Biochemist: The target is a BON domain-containing protein from Betaproteobacteria: MAAAEGDSMPVITITREMGTLGKDVAVGLSDALDIPVIYNEIVDHLADRMRVRKSHVIRLLDGKAGLLERLAADKTSLFVHSADEVIGMALQERGAVIRGWGASHLLRAVPHVVCVRVCSPFEVRKRRMLERLNTGNEAEIRTEIQQNDEAHAAIVRRHFGVEWTAPEHYDLVLNTERVSVGDCVAQVLALLRSPAFAETDQARRQLENLALAARVRAALLHAGETRDKKIHVTAEGGLVTLWGVKRSTEEKLIFVEVASAVEGVRDASYRSRLPEETPSRSA

The starting minibinder is: SDKPLTESQQEYFQAILKYLADGGFGKFGELLEEMRELRDRGASKEEKQKVVKEFNKEFEKFFDEVKDDDIFDLVLAQIELIEENF

The predicted pose of the binder on its target:
């Protein structure tokens, strides 16, 4: 039976560059659809989910190692738990606008998710940031924008193996140089009305499968004996398959036990990954 | 690396501190500036630890309350620069 008006659960991902008004587009969509924007809350959930409080993340800054070096040492754990939270929030919310952290790539296969990139020419981005900081320091703003762009690209390349700016990753690319925030919102709303993005039962099941797989992967990484940064997890209707390196029968049973304890898992199995098999989302 | 800030980099840092002060994060900005100064003069571990404890408290508040992820990223970049020899 076709869903009534109140059954629509739109999920939009916003991939944006510093200074492109991507935040404003996300807020505009949230207001128009009466759905939340997920951003700083994801970072809070990451700290808690990793058994690492926000204050513990901050305390990692106390050491002699740089912030990037400390994040590199824990990047896989941060990514895995971020993915679990982002996908879980997309499923449990009455819709969401999800910003940053590779959300478009995490959710690309989910049929009802609209993946949007917001961009502007570099010089426009620079001017907006100069105005926001009330400074004339073009050289430092240019450097910051360039470094931010490269950091984002590196995260996406590391975890998804793609160049995040390639237009084929998005259903819509919006350039805010001349297109107002209001007009950007209107275009996304128009696309959401397309039957191509209808939240069918199959689309919902695909998101549910992805969410269960993400929860299982996070659980395995959290448990000491099953901590494997390269394990791949797939799910179908509560049936979970773990794809990993060759292991003894006893080791496989430990993995299956951890996976089976996750809520929603009806059965789990472990398969040794052949060299030619492709992992879904991890480097 | 313990290279001092250029005049341009110093002006930029001050612009960030002013933005923080105007946005209600003035105490956090003051601690960030103090951490920068301690790093630049090679202060003792004891001096640094006193500031770091208070800094972590104010950073947690900033982290919880800031609404603008572009600005958050700029502030994190400054923290990274300070930490290179802190």
């Amino acid at each position: 039976m076709a869903a009534a008006e109140g059954d629509s659960m739109p999920v939009i991902t916003i991939t944006r560059e510093m200074g492109t008004l991507g935040k404003d587009v996300a807020v505009g969509l949230s207001d128009a659809l009466d759905i939340p924007v997920i951003y700083n809350e994801i970072v809070d959930h990451l700290a808690d989910r990793m058994r690492v409080r926000k204050s513990h993340v901050i305390r990692l800054l106390d050491g002699k190692a740089g912030l990037l070096e400390r994040l590199a040492a824990d990047k896989t754990s941060l990514f895995v738990h971020s993915a679990d939270e982002v996908i879980g929030m997309a499923l449990q919310e009455r819709g969401a606008v999800i910003r940053g952290w590779g959300a478009s790539h995490l959710l690309r296969a989910v049929p009802h998710v609209v993946c949007v990139r917001v961009c502007s020419p570099f010089e426009v981005r620079k001017r907006r940031m100069l105005e926001r900081l009330n400074t004339g320091n073009e050289a430092e703003i240019r450097t910051e924008i360039q470094q931010n762009d490269e950091a984002h690209a590196a995260i996406v390349r590391r975890h998804f193996g793609v160049e995040w700016t390639a237009p084929e990753h998005y259903d819509l690319v919006l350039n805010t140089e001349r297109v107002s925030v209001g007009d950007c919102v209107a275009q996304v709303l128009a696309l959401l009305r397309s039957p191509a993005f209808a939240e069918t039962d199959q689309a919902r099941r695909q998101l549910e499968n992805l969410a269960l797989a993400a929860r299982v992967r996070a659980a395995l990484l959290h448990a000491g004996e099953t901590r494997d940064k390269k394990i791949h997890v797939t799910a179908e209707g509560g049936l979970v398959t773990l794809w990993g390196v060759k292991r003894s029968t006893e080791e496989k049973l430990i993995f299956v036990e951890v996976a089976s304890a996750v809520e929603g898992v009806r059965d789990a199995s472990y398969r040794s990954r052949l060299p030619e098999e492709t992992p879904s989302r991890s480097a | 690396s313990d290279k001092p800030l250029t005049e341009s980099q110093q002006e930029y840092f001050q612009a960030i501190l002013k933005y923080l002060a105007d946005g209600g994060f003035g105490k956090f900005g003051e601690l960030l500036e103090e951490m920068r100064e301690l790093r630049d003069r090679g202060a003792s571990k004891e001096e640094k630890q006193k500031v770091v404890k208070e800094f972590n408290k104010e950073f947690e508040k900033f982290f919880d309350e800031v609404k603008d992820d572009d600005i958050f990223d700029l502030v994190l970049a400054q923290i990274e620069l300070i930490e290179e020899n802190f």

All structures and binding changes here are predictions, not measurements.

What happens when the binder takes phenylalanine 59 to arginine, aspartate 70 to glutamate, leucine 74 to phenylalanine and alanine 77 to glycine?

Structural biologist: Phe59 rests on target Leu61, Asp70 forms salt bridges with target Arg16 and Arg132, and Leu74 meets target Met18 and Glu144, the latter grazed by Ala77. Computed binding goes down sharply, with no reliable pose. Larger side chains at 70 and 74 may crowd the site.

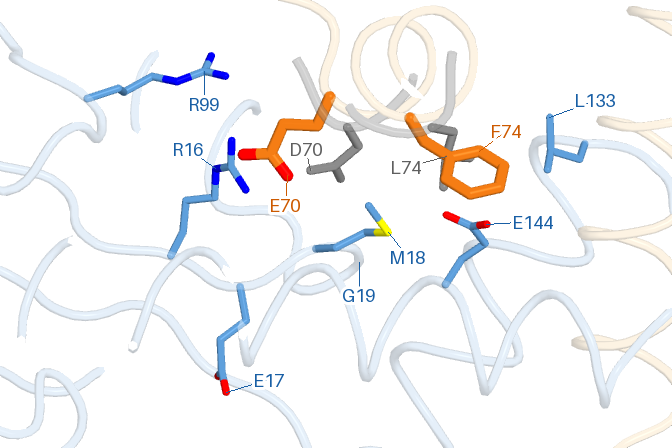
Aspartate 70 to glutamate and leucine 74 to phenylalanine on the earlier pose, old side chains gray, new orange, and target residues including Arg16 and Met18 blue. In every panel, a dashed line is a polar contact in that particular model; a bond that most other predictions lack is treated as absent in the text.

Biochemist: And tyrosine 12 to asparagine, phenylalanine 59 to glutamine and aspartate 64 to tryptophan?

Structural biologist: Tyr12 lies against target Glu140, Ile141 and Glu144, and Phe59 against target Leu61; Asp64 has no steady partner. Computed binding falls steeply. The mutant cannot be placed confidently, perhaps because it loses nonpolar packing.

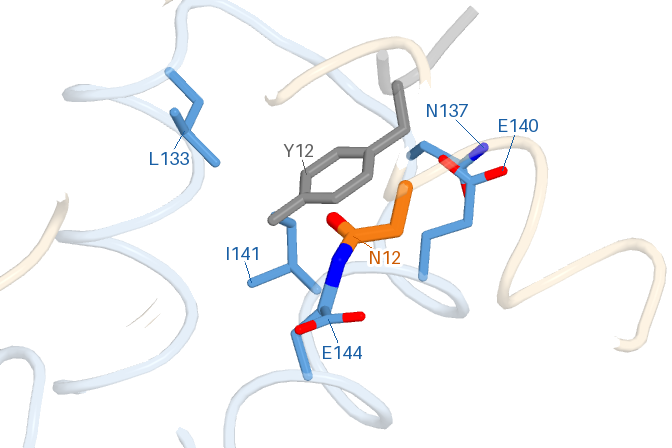
Tyrosine 12 to asparagine, near target Glu140 and Ile141.

Biochemist: What about phenylalanine 59 to leucine alone?

Structural biologist: That removes the ring touching target Leu61. Computed binding goes up, making this the running best. Leu59 only brushes target Ser55, but the binder shifts: Asp70 gains target Met129, and Leu74 target Leu133. The smaller side chain may let the fourth helix settle better.

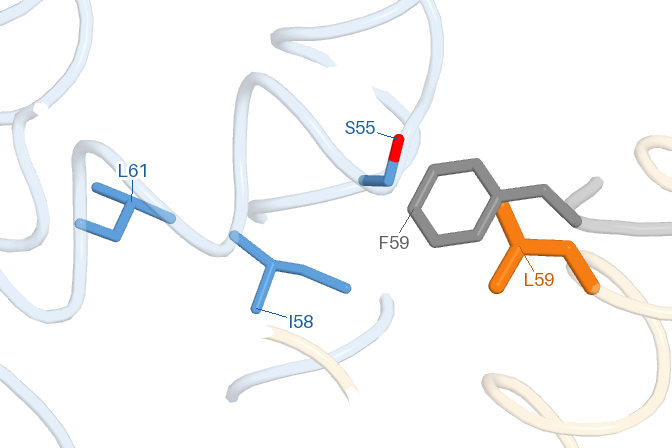
Phenylalanine 59 to leucine, with target Ser55, Ile58 and Leu61.

Biochemist: Suppose we add isoleucine 16 to phenylalanine, aspartate 69 to glutamate, aspartate 70 to tryptophan and glutamate 80 to valine?

Structural biologist: Ile16 grazes target Leu133, Glu80 meets target Gly66, and the aspartates between them engage target Arg16, Arg99 and Arg132. Computed binding drops heavily, leaving no dependable pose. Tryptophan cannot make Asp70's salt bridges, a plausible contributor.

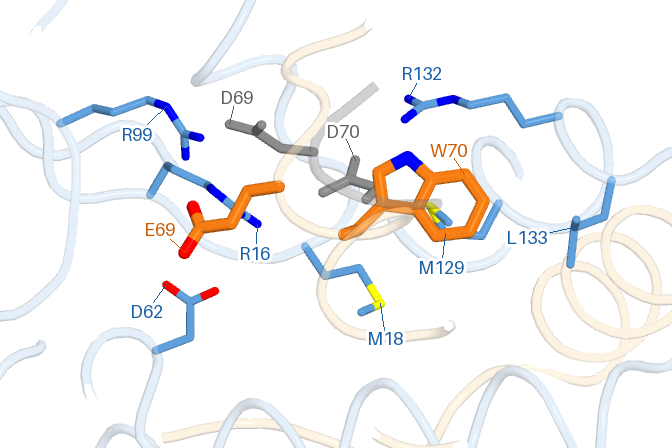
Aspartate 70 to tryptophan and aspartate 69 to glutamate on the earlier pose, beside target Arg16, Arg99 and Arg132.

Biochemist: How about tyrosine 19 to isoleucine, leucine 59 to arginine, aspartate 73 to methionine and alanine 77 to proline?

Structural biologist: Tyr19 covers target Arg132 and Leu133, Asp73 pairs with target Arg16, and the others make glancing contacts. Computed binding goes far down. Ile19 keeps only Leu133, and Met73 loses the salt bridge. Pro77 reaches target Glu144 but may distort its own helix.

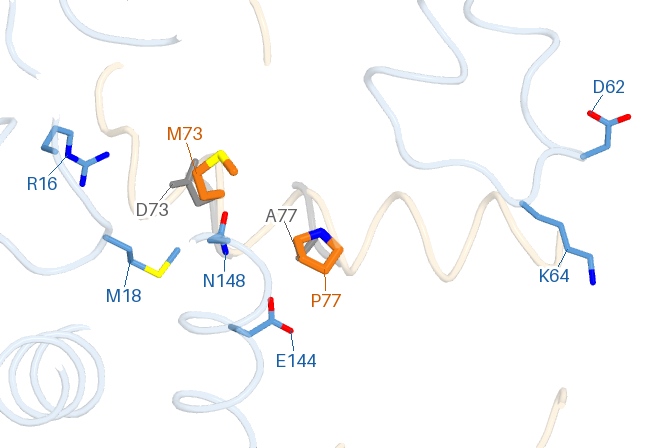
Aspartate 73 to methionine and alanine 77 to proline, near target Arg16 and Glu144.

Biochemist: What does tyrosine 12 to leucine do?

Structural biologist: The ring now sits on target Glu140 and Ile141. Computed binding goes down. Leu12 keeps both and adds target Glu144 in a shifted pose, so the contacts don't explain the loss.

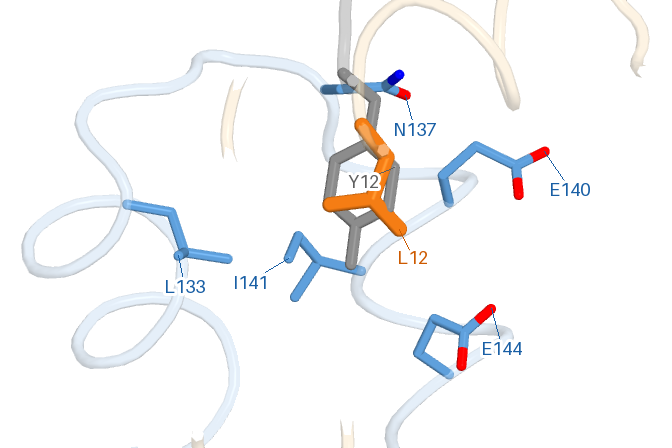
Tyrosine 12 to leucine, facing target Glu140, Ile141 and Glu144.

Biochemist: And glutamate 11 to valine, aspartate 70 to alanine, phenylalanine 72 to proline and glutamate 84 to arginine?

Structural biologist: Glu11 hydrogen-bonds to target Thr135 and Asn137, Asp70 bridges its target arginines, Phe72 touches target Ile58, and Glu84 is free. There is a large fall in computed binding, and no trustworthy pose. Lost polar interactions and a proline within a helix could both matter.

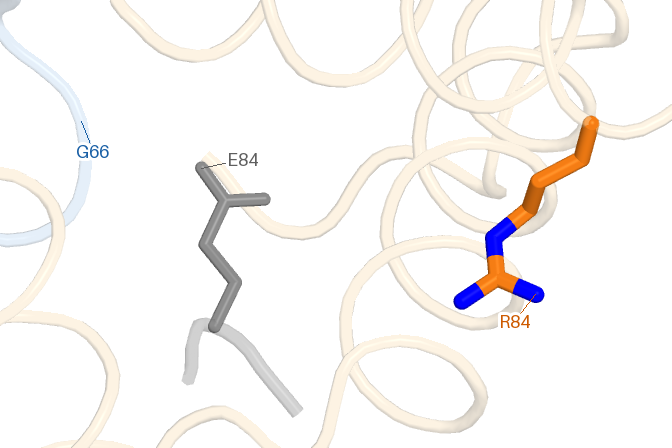
Glutamate 84 to arginine on the earlier pose, near target Gly66.

Biochemist: What of glutamate 11 to serine, isoleucine 71 to valine, aspartate 73 to asparagine and glutamate 80 to aspartate?

Structural biologist: Ile71 leans on target Arg132 and Leu133; the others have the partners just described. Computed binding goes down a long way. Ser11 keeps only target Asn137, Val71 scarcely reaches Arg132, Asn73 loses the salt bridge, and Asp80 meets target Val52 as the pose moves. Several modest losses may add up.

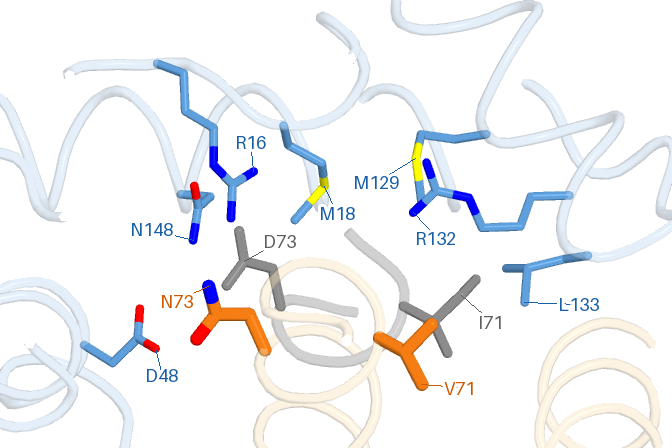
Aspartate 73 to asparagine and isoleucine 71 to valine, with target Arg16, Arg132 and Asn148.

Biochemist: Now tyrosine 12 to arginine, asparagine 56 to aspartate, leucine 74 to methionine and glutamate 80 to leucine?

Structural biologist: Leu74 nestles among target Met18, Met129, Leu133 and Glu144. Tyr12 meets target Glu140 and Ile141, Glu80 meets target Gly66, and Asn56 skims target Arg53. Computed binding plunges. Without a credible pose, the cause stays unclear.

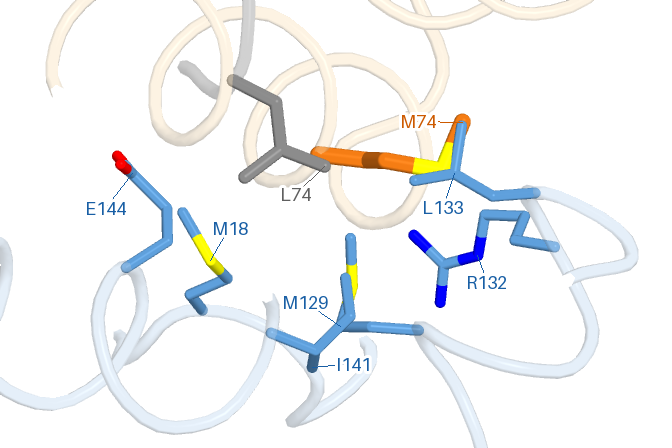
Leucine 74 to methionine on the earlier pose, among target Met18, Met129 and Leu133.

Biochemist: What follows from glycine 29 to alanine, valine 66 to isoleucine and lysine 67 to glutamate?

Structural biologist: Only Lys67 reaches the target, lightly, at Lys23. Computed binding goes up, and all three join the running best. Glu67 brushes target Lys23 and Arg99, while a shift brings binder Asp73 against target Asn148. An acid probably suits these basic neighbours, and alanine may steady its helix, but neither effect is isolated.

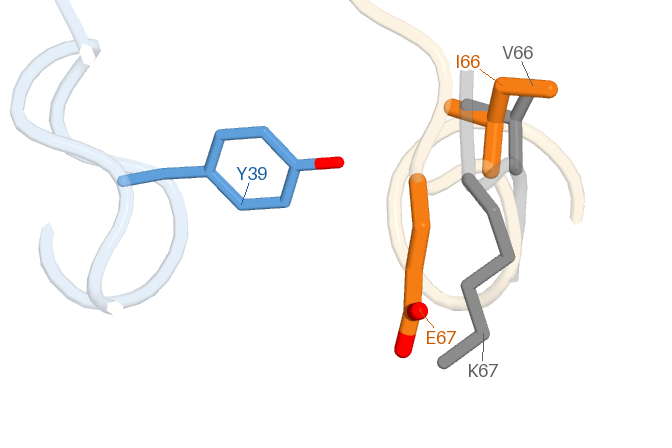
Lysine 67 to glutamate and valine 66 to isoleucine near target Tyr39, with the old binder laid onto the new pose.

Biochemist: And aspartate 2 to asparagine, tyrosine 12 to leucine, tyrosine 19 to phenylalanine and glycine 23 to asparagine?

Structural biologist: Tyr12 contacts target Glu140 and Ile141, and Tyr19 target Arg132 and Leu133; the others lack steady partners. Computed binding rises, so this becomes the running best. Leu12 adds target Glu144, and Phe19 retains only Leu133. Binder Ile16 now presses on Leu133 and binder Ser8 hydrogen-bonds to Glu140, though Glu11 loses target Thr135. Leu12 was unfavourable alone, so either its effect depends on context or its companions outweigh it.

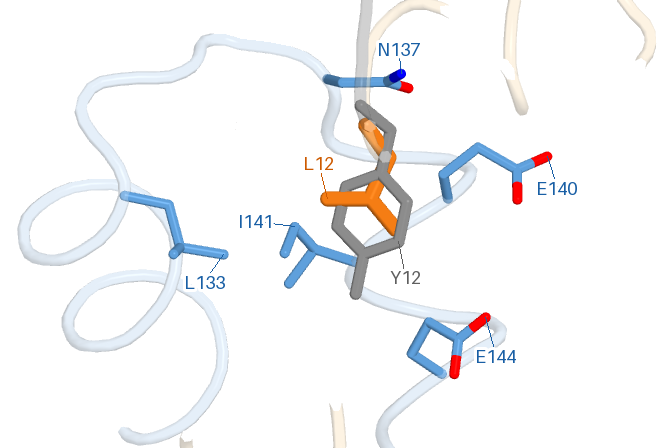
Tyrosine 12 to leucine, beside target Glu140, Ile141 and Glu144.

Biochemist: How does isoleucine 71 to asparagine fare?

Structural biologist: Ile71 lies along target Arg132. Computed binding goes down sharply. Asn71 only grazes target Arg132 and Leu133, suggesting that this spot needs nonpolar bulk, perhaps against the arginine's hydrocarbon stem.

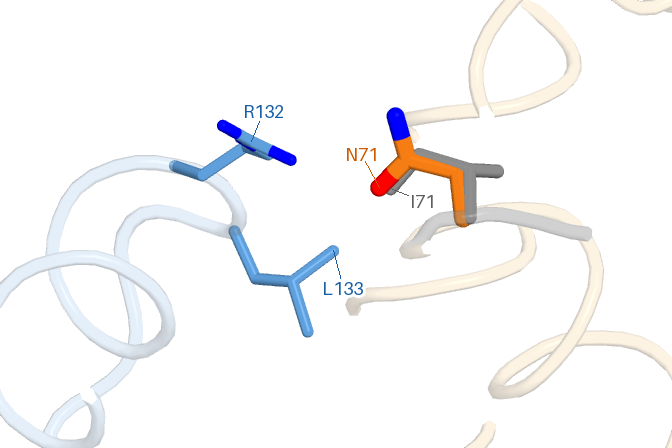
Isoleucine 71 to asparagine, with target Arg132 and Leu133.

Biochemist: What about alanine 15 to glycine, phenylalanine 19 to asparagine, methionine 35 to glutamine and glutamate 80 to glycine?

Structural biologist: Phe19 covers target Leu133, Ala15 skims target Leu133 and Thr135, Met35 skims target Leu61, and Glu80 is now free. Computed binding declines. Asn19 hardly reaches Leu133, and the glycines may loosen their helices; new contacts in the shifted pose apparently don't compensate.

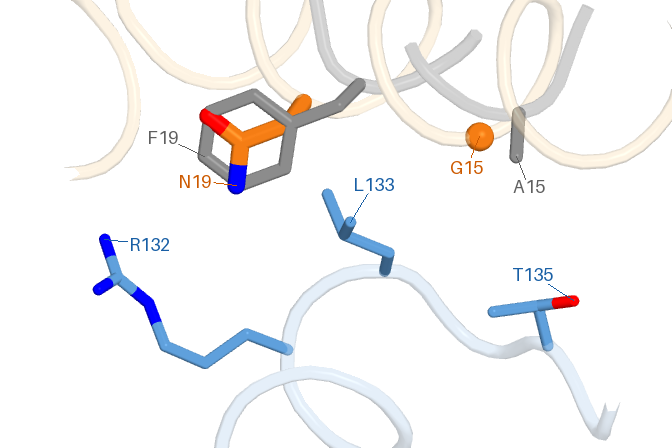
Phenylalanine 19 to asparagine and alanine 15 to glycine, near target Leu133 and Thr135.

Biochemist: And phenylalanine 19 to isoleucine by itself?

Structural biologist: That replaces the ring on target Leu133. Computed binding goes down. Ile19 still touches Leu133, but binder Ile16 loses it and Leu12 loses target Ile141. The ring may help seat the whole first helix.

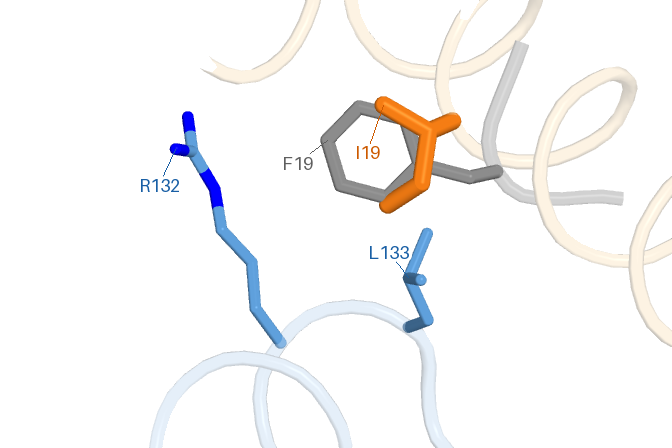
Phenylalanine 19 to isoleucine, beside target Arg132 and Leu133.

Biochemist: What does valine 52 to phenylalanine do?

Structural biologist: Val52 just reaches target Leu61. Computed binding stays about level, and the running best stands. The pose moves, but the ring finds no lasting partner.

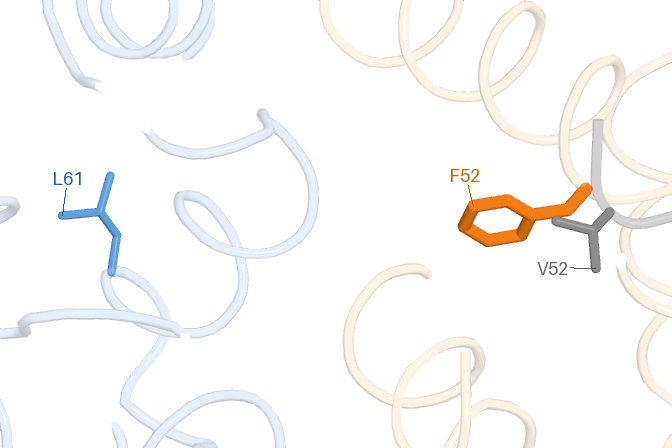
Valine 52 to phenylalanine, near target Leu61.

Biochemist: And aspartate 40 to glutamate?

Structural biologist: Asp40 has no stable target contact. Computed binding is essentially unchanged, so the substitution isn't kept. Glu40 has none either, and contacts gained elsewhere as the binder shifts bring no evident benefit.

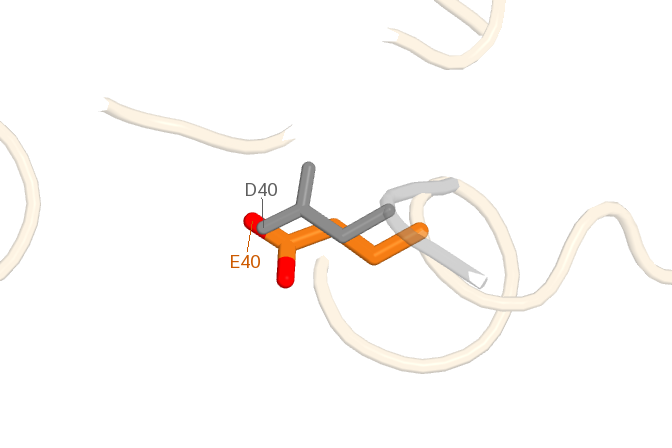
Aspartate 40 to glutamate, with no target residue close enough to draw.

Biochemist: Which design comes out best overall?

Structural biologist: The one carrying Asn2, Leu12, Phe19, Asn23, Ala29, Leu59, Ile66 and Glu67. Its computed binding is far above the start's, and its interface is confidently modelled: SNKPLTESQQELFQAILKFLADNGFGKFAELLEEMRELRDRGASKEEKQKVVKEFNKELEKFFDEIEDDDIFDLVLAQIELIEENF

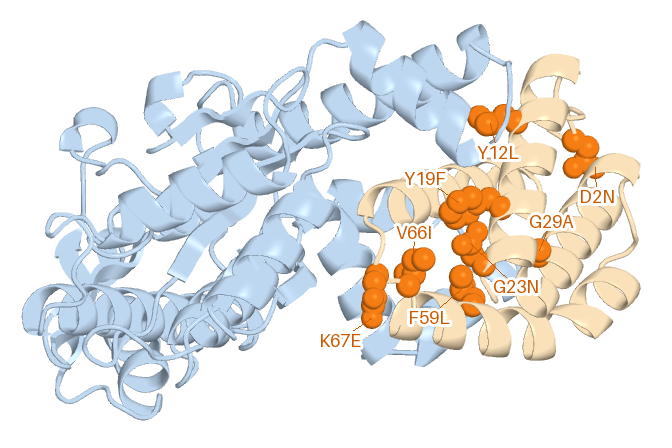
The final complex, target pale blue and binder pale orange, with side chains that differ from the start as orange spheres.

Biochemist: So what does this target want from a binder?

Structural biologist: The predictions favor an acidic cluster beside nonpolar packing. Binder Asp68, Asp69, Asp70 and Asp73 form salt bridges with the target's patch of Arg16, Arg99 and Arg132, although the substitutions within that cluster all came alongside others. Next to it, the binder needs hydrophobic side chains: Ile71 against target Arg132, and probably Leu74 against target Met18 and Leu133.

On the binder's first helix, the predictions favor an aromatic ring at 19 joining Ile16 on target Leu133, with Leu12 against target Ile141 and Ser8 hydrogen-bonding to target Asn137 and Glu140. At binder position 59, they prefer leucine to phenylalanine. They argue against a small polar residue at 71 or losing the ring at 19 and, less directly, against replacing the cluster's aspartates or putting proline or glycine into the interface helices.